# Side-chain changes in a minibinder for YjbR

The starting design was a 63-residue minibinder with three helices, and its target was the YjbR protein. It had no reliable modelled position on the target, so none of its contacts could be trusted. Every structure and every effect on binding described here was computed by predicting the complex and scoring its interface, not measured.

Target sequence: MAVDAARVREMALALPEASEAPHVDRRAFRTPRKIFATLGPSGLDLNLMFDPDLRDFYCEQVPDAFAPVPGGWGRMGATRCDLTLVDAATLASALQAAHRLAAPKAKSKPKRRTASESES

Starting binder: GEERRKEKEKEYRKIGNQLSEDVYKNGMSGDKLQEIADEFPNEQYKIFYEAFNKYSDEWMKRQ

The predicted pose of the binder on its target:
């Protein structure tokens, strides 16, 4: 079951703090911290900014739809998804995983960890 | 003009080479790389991207 570009956009923009911006000839989905996915100009492929563990996981579990991006970016984990071959549940899972890596790091919204909860 | 474009291409090719070395030889994280690259102009991003990937491939072949 393929996923079209409009569905990808809806899924990506539903994620916390996600926004859309142009990026070269692609459409980037990003948080305030970084890009987590880019949609190809034809609407048929999505690059996901995974780490190597996630790259290996999706490429092994759904090899028809996921492959490493060639070169240095792929060695760092960037992964290409064929939107004509992926189902919506798998794509939603992949977008959520990439977005998790792009969420704020080391800076959680609650600050109670250092001040209020010590010694309690 | 063409001289300005050639100078920008050389600049971003050098940046791609340096960032590849920073990642694979000097331990720069992918998060830091992406933070830096996110500020690159769209027009120059492809030059950087191709240089980064090419340098990384050449370095890995020498290992």
């Amino acid at each position: 079951m393929a996923v079209d570009a409009a569905r990808v956009r809806e899924m990506a923009l539903a994620l916390p703090e996600a926004s859309e911006a142009p990026h070269v000839d692609r459409r980037a989905f990003r948080t305030p911290r970084k890009i987590f996915a880019t949609l190809g100009p034809s609407g048929l492929d999505l690059n996901l900014m995974f780490d190597p563990d996630l790259r290996d996981f999706y490429c092994e579990q759904v090899p028809d739809a996921f492959a490493p991006v060639p070169g240095g970016w792929g060695r760092m984990g960037a992964t290409r998804c064929d939107l004509t071959l992926v189902d919506a549940a798998t794509l939603a899972s992949a977008l959520q995983a990439a977005h998790r890596l792009a969420a704020p790091k080391a800076k959680s919204k609650p600050k109670r960890r250092t001040a209020s909860e010590s010694e309690s | 003009g063409e001289e300005r474009r050639k100078e920008k291409e050389k600049e971003y090719r050098k940046i791609g080479n340096q960032l590849s070395e920073d990642v694979y030889k000097n331990g720069m994280s992918g998060d830091k790389l992406q933070e830096i690259a996110d500020e690159f102009p769209n027009e120059q991003y492809k030059i950087f991207y191709e240089a980064f990937n090419k340098y990384s491939d050449e370095w890995m072949k020498r290992q």

Each trial mutated the working design, meaning the best binder so far, and was judged against it.

## Trial 1: D31→W, Q34→W and N53→Q

Predicted affinity fell with D31→W and Q34→W in helix 2 and N53→Q in helix 3. Tryptophan offers a broad surface for burial, but the binder's placement stayed uncertain, and no single mutation could be blamed.

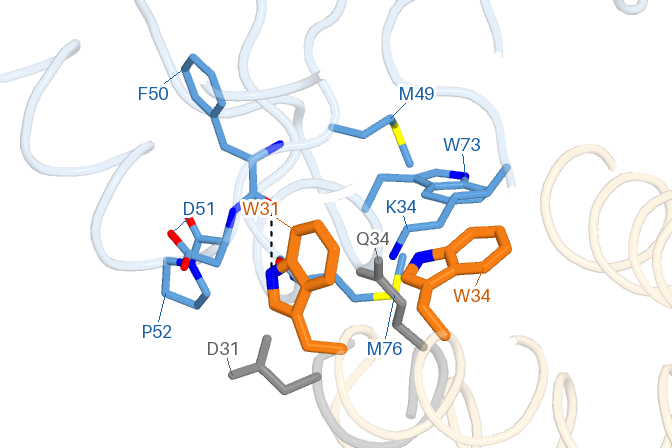
D31→W and Q34→W near target K34, M49 and W73, with the old binder overlaid on the new pose; old side chains are gray, new ones orange and target residues blue. Only one of the repeated predictions is pictured each time, with dashes for its possible hydrogen bonds; the description keeps to bonds found in a majority of the models.

## Trial 2: N53→L

N53→L made a poorer predicted binder. It replaced a helix 3 amide with a similarly sized hydrophobic group that cannot hydrogen bond. Neither version docked convincingly, leaving the cause open.

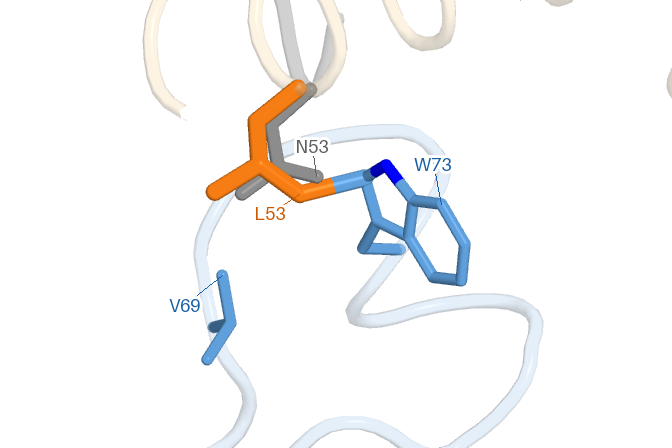
N53→L near target V69 and W73, with the old binder overlaid on the new pose.

## Trial 3: F48→H

F48→H, also in helix 3, was predicted to impair binding. Histidine kept a ring but made it smaller and more polar. There were no dependable contacts to explain the result.

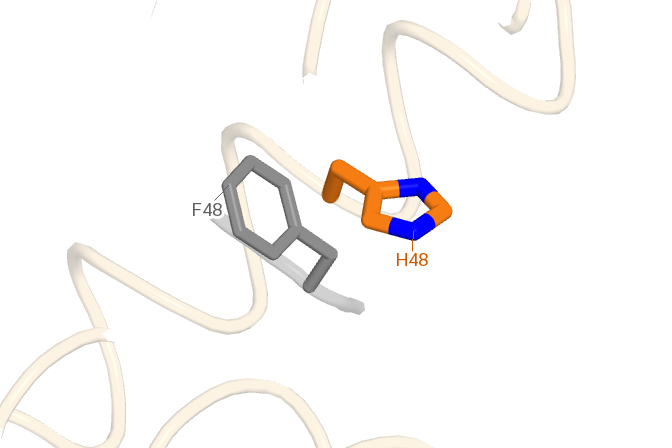
F48→H, with the old binder overlaid on the new pose and no target residue near enough to draw.

## Trial 4: F48→M

With F48→M, predicted affinity decreased again. Methionine is hydrophobic but flexible, so hydrophobicity alone may not have been enough here, although the binding geometry remained unresolved.

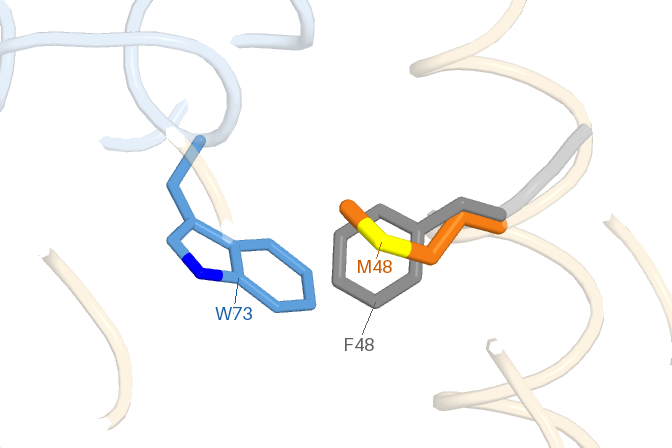
F48→M beside target W73, with the old binder overlaid on the new pose.

## Trial 5: D57→E

D57→E was inferior by the score. It kept a negative charge late in helix 3 and extended it by one carbon. No reliable interface emerged to interpret, and the start remained the working design.

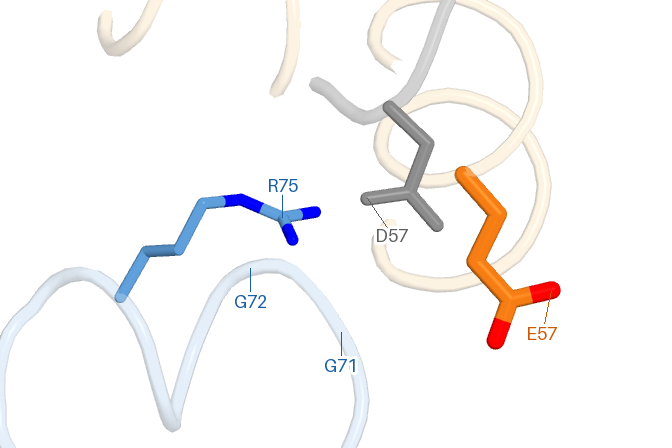
D57→E near target G71, G72 and R75.

## Trial 6: Y49→N

Predicted affinity rose sharply with Y49→N in helix 3, and this variant became the working design. The binder now took a well-defined position, with its N49 hydrogen bonding to target W73. The bulky tyrosine had perhaps obstructed a close approach that the short amide allowed.

Binder L33, Q34, F48 and F52 also lay against target W73, while acidic side chains on helix 2 paired with target R30, R33, K34 and K105.

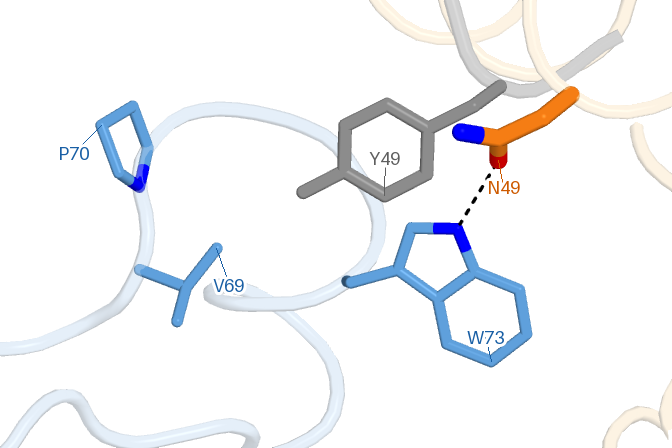
Y49→N near target V69, P70 and W73.

## Trial 7: G30→M, L33→Y and F48→W

Together, G30→M, L33→Y and F48→W made a much poorer predicted binder. Binder G30 had grazed target M76, binder L33 had rested on target W73 and M76, and binder F48 had met the same tryptophan. The defined placement was lost, possibly because the larger side chains crowded this patch.

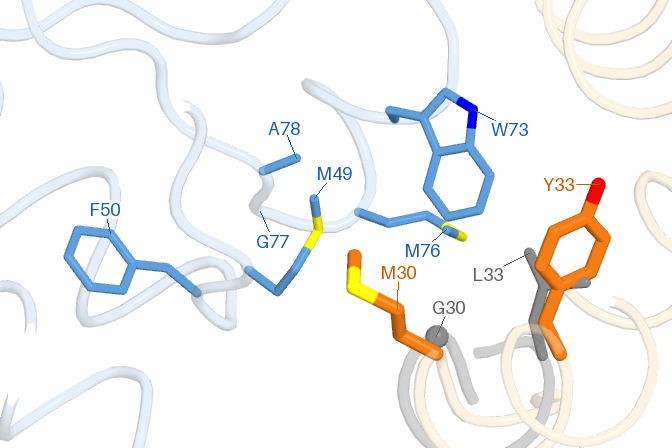
G30→M and L33→Y near target M49, W73 and M76.

## Trial 8: F52→E

F52→E was predicted to impair binding severely. The helix 3 phenylalanine had covered target G72, W73 and M76, and without it the binder no longer docked reliably. A charged carboxylate is costly to bury and probably suited this largely nonpolar surface poorly.

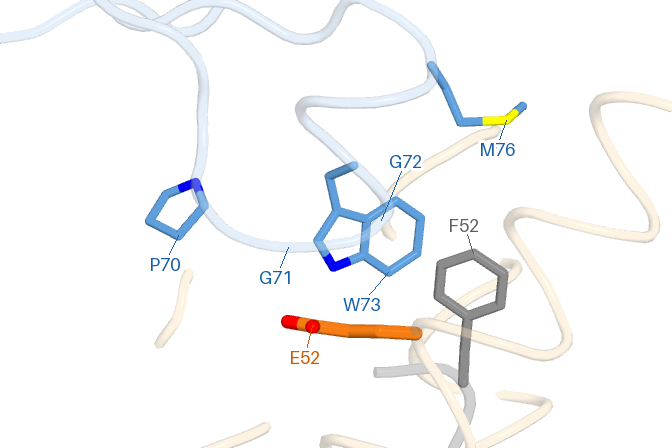
F52→E beside target G72, W73 and M76.

## Trial 9: D31→W, D38→W and F52→T

Predicted affinity fell steeply with D31→W, D38→W and F52→T. Binder D31 had formed salt bridges with target R33, K34 and K105, while binder D38 had touched target I35 and hydrogen bonded to its backbone. Both acids went along with the ring at binder position 52, so the now uncertain placement had several plausible causes.

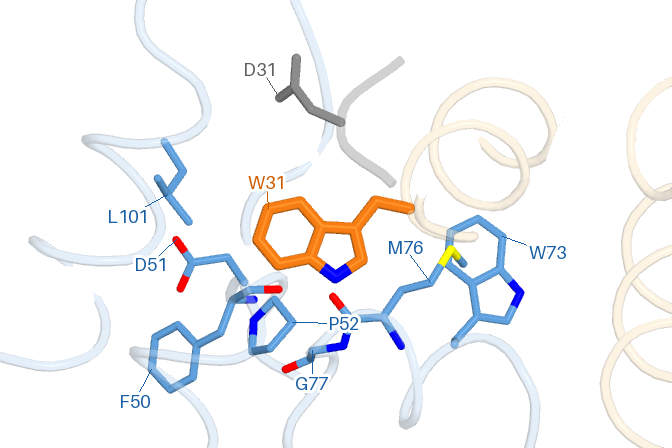
D31→W near target F50, W73 and L101, with the variant overlaid on the earlier pose.

## Trial 10: Q34→M, E35→Y and S56→N

The combination of Q34→M, E35→Y and S56→N was far inferior by the score. Binder Q34 had hydrogen bonded to target K34 and the I35 backbone, binder E35 had paired with target R33, and binder S56 had hydrogen bonded to target R75. No dependable interface remained, perhaps because these polar links were disturbed together.

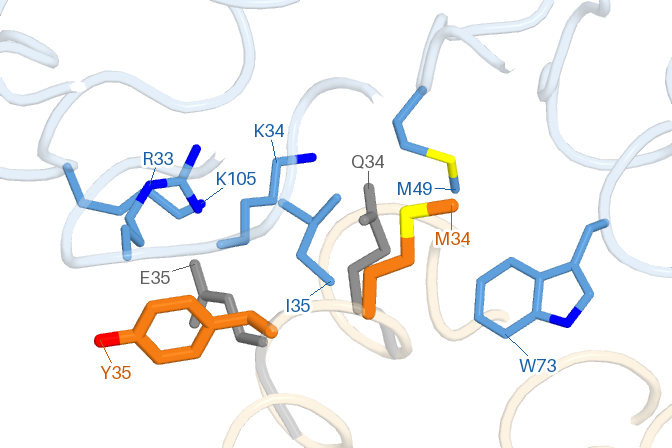
Q34→M and E35→Y near target R33, K34 and I35, with the variant overlaid on the earlier pose.

## Trial 11: K46→L

K46→L greatly decreased predicted affinity. The helix 3 lysine had leaned on target V24, and with leucine the binder's position became uncertain. Leucine would ordinarily suit a valine neighbor, so that contact did not explain the loss.

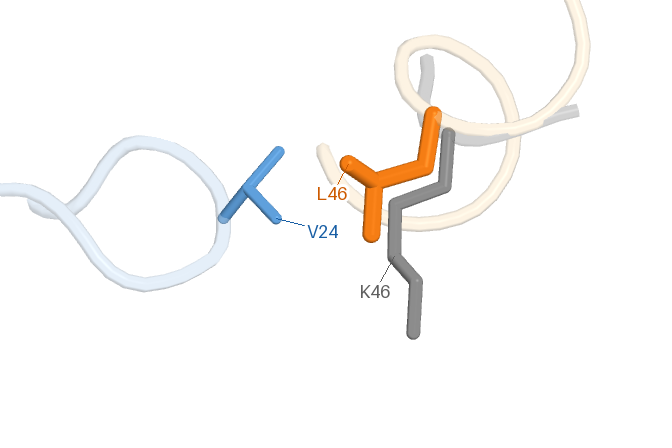
K46→L beside target V24, with the variant overlaid on the earlier pose.

## Trial 12: E35→Q, E39→F and F48→M

A much poorer predicted binder came from E35→Q, E39→F and F48→M. The binder's glutamates had formed salt bridges with target R33 and R30, respectively. Losing their charges may have unsettled the docking, but so may losing the ring against target W73.

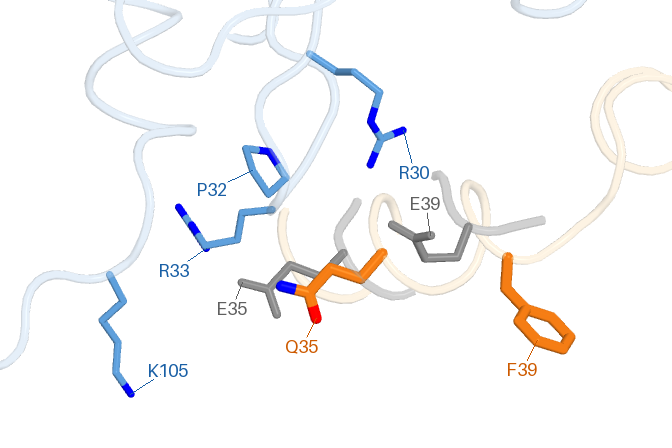
E35→Q and E39→F near target R30, R33 and K105.

## Trial 13: Q34→Y

On its own, Q34→Y sharply lowered predicted affinity. The glutamine had fitted against target K34, M49 and W73 while hydrogen bonding to that lysine and the target's I35 backbone. Tyrosine gave no trustworthy placement, and its rigid ring probably could not reproduce this mixture of packing and polar bonds.

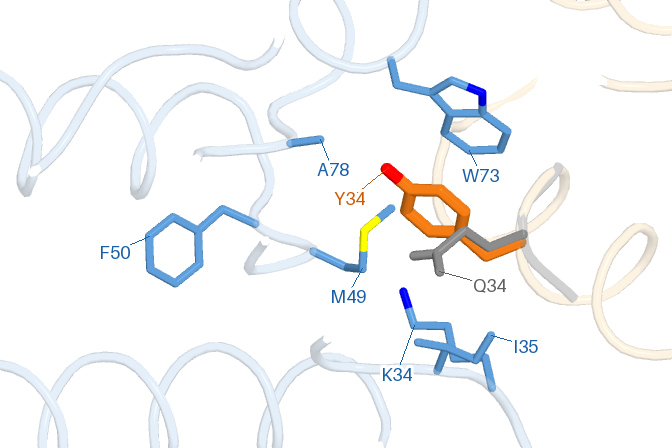
Q34→Y among target K34, I35, M49 and W73, with the variant overlaid on the earlier pose.

## Trial 14: D57→N

D57→N was predicted to improve binding greatly and was carried forward. The neutral amide replaced a salt bridge to target R75 with a hydrogen bond, while binder Y24 lost its hydrogen bond to the target's G72 backbone. These changes did not readily explain the gain, but they showed that a salt bridge need not outrank a neutral contact.

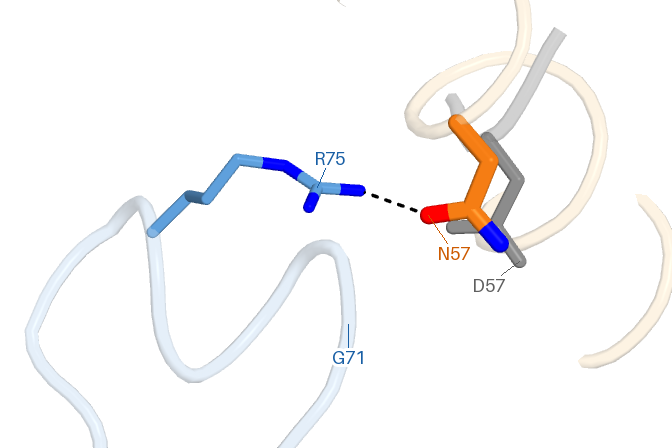
D57→N near target G71 and R75.

## Trial 15: N53→T

Predicted affinity decreased steeply with N53→T. The asparagine had hydrogen bonded to the backbone of target G72, and threonine left the docking unresolved. Its shorter, branched side chain may have failed to reach that backbone, a bond that leucine's side chain in trial 2 could not have made either.

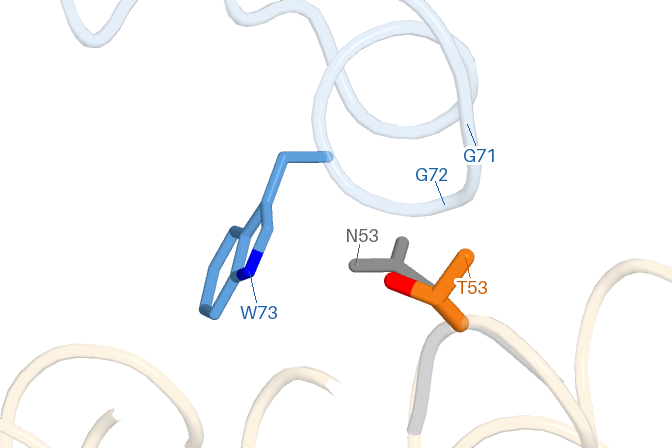
N53→T near target G71, G72 and W73, with the variant overlaid on the earlier pose.

## Trial 16: K32→D, N42→S and N57→D

The variant carrying K32→D, N42→S and N57→D was superior by the score and became the working design. Binder K32 in helix 2 had lacked a lasting target partner, whereas aspartate formed a salt bridge with target K105. In helix 3, serine kept the hydrogen bond to the target's V24 backbone but gave up packing against target H23 and V24. Binder D57 regained its salt bridge with target R75.

Swapping a positive charge for a negative one near a basic patch plausibly helped, though no variant isolated it. The set advanced even while undoing trial 14, so its mutations were not necessarily all beneficial.

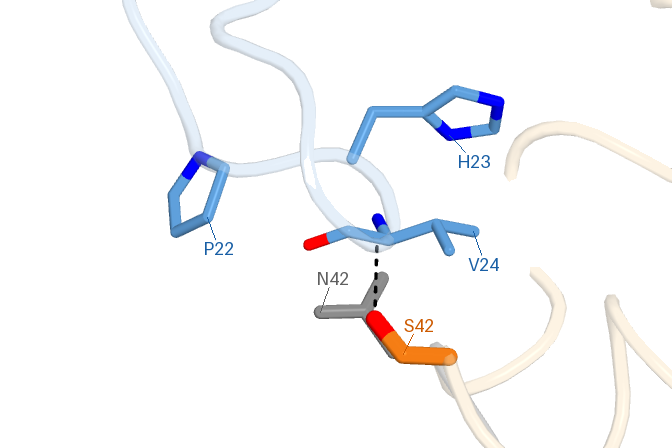
N42→S beside target P22, H23 and V24.

## Trial 17: S29→M, L33→M and Q34→E

S29→M, L33→M and Q34→E were jointly predicted to impair binding greatly. The binder shifted, and its loop residue 29 went from brushing target M76 to lying against target I35. Binder positions 33 and 34 lost all steady contact, including with target W73.

Although binder E35 gained packing against target K34, binder V23, D31 and S42 lost their links to target M76, K34 and V24, respectively. The new contacts apparently could not replace the old arrangement.

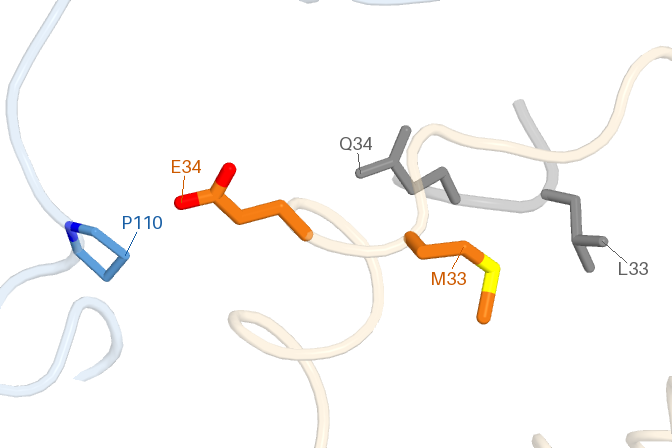
Q34→E and L33→M near target P110, with the old binder overlaid on the new pose.

## Trial 18: F48→W

F48→W alone gave a far poorer predicted binder. The larger ring still met target W73, but binder Y45 lost its hydrogen bond to that residue. Together with the earlier histidine and methionine results, this suggested a preference for phenylalanine's particular size and shape.

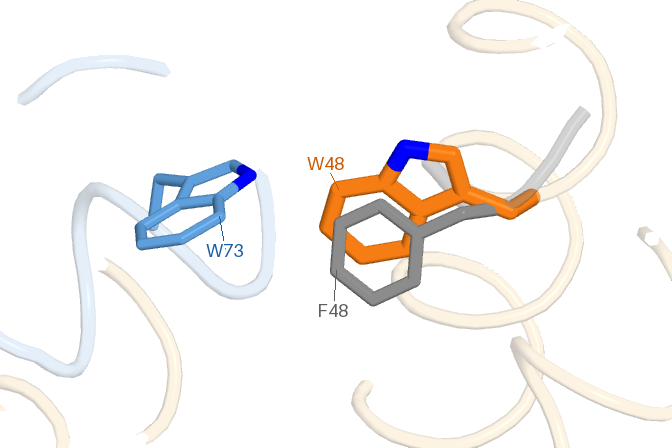
F48→W beside target W73.

## Trial 19: D31→I

Predicted affinity fell with D31→I. Salt bridges to target R33, K34 and K105 gave way to packing against target K34 and L101. Binder E35 also gained contact with target K34, while binder Y45 lost its hydrogen bond to target W73. Nonpolar contact seemed an inadequate substitute for charge pairing here.

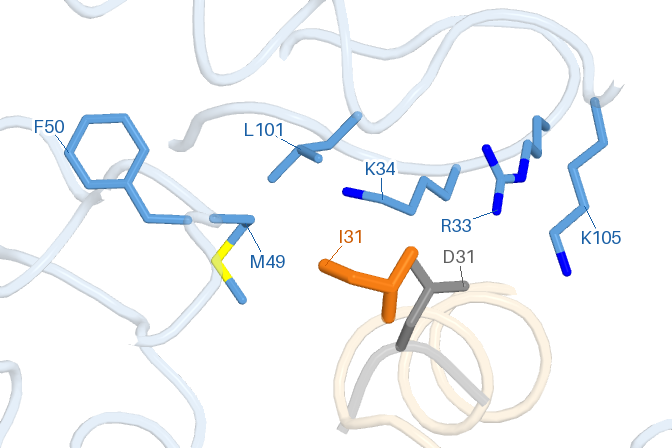
D31→I among target R33, K34, L101 and K105.

## The final design

The best design overall came from trial 16 and was a far better predicted binder than the start, with a confidently modelled interface. It carried K32→D, N42→S and Y49→N, with position 57 back at its original aspartate.

Final binder: GEERRKEKEKEYRKIGNQLSEDVYKNGMSGDDLQEIADEFPSEQYKIFNEAFNKYSDEWMKRQ

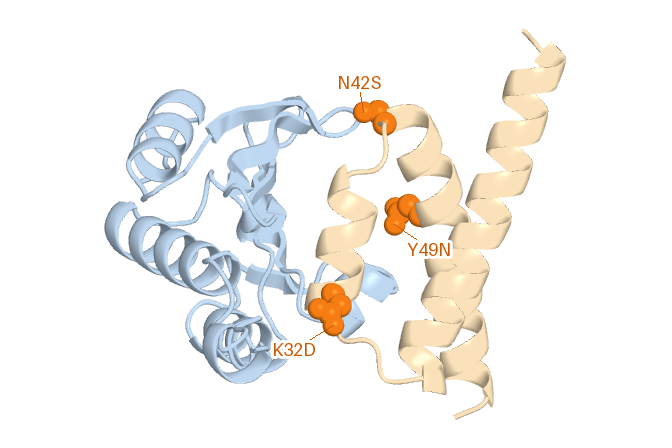
The whole final complex, with the target pale blue, the binder pale orange and side chains that differ from the start as orange spheres.

## What YjbR wants from a binder

The predictions favor a closely fitted hydrophobic surface around target W73 and M76, supplied by binder V23, L33, F48 and F52. Beside it they favor amides at binder positions 34, 49 and 53, which hydrogen bond to target K34, W73 and the backbone at I35 and G72.

The target's basic patch of R30, R33, K34 and K105 is matched by acids at binder positions 31, 32, 35 and 39, though only position 31 was tested alone. Binder D38 bonds to the target's I35 backbone, and binder S42, Y45 and K46 meet the region around target V24. Binder S56, D57 and M60 engage target R75, where asparagine at binder position 57 outranked aspartate in the only direct comparison.

The predictions disfavor tyrosine at binder positions 34 and 49, a negative charge at 52, isoleucine at 31, leucine at 46, and every replacement tried for binder F48 and N53. They generally reward precise fit and well-placed polar groups over added hydrophobic bulk.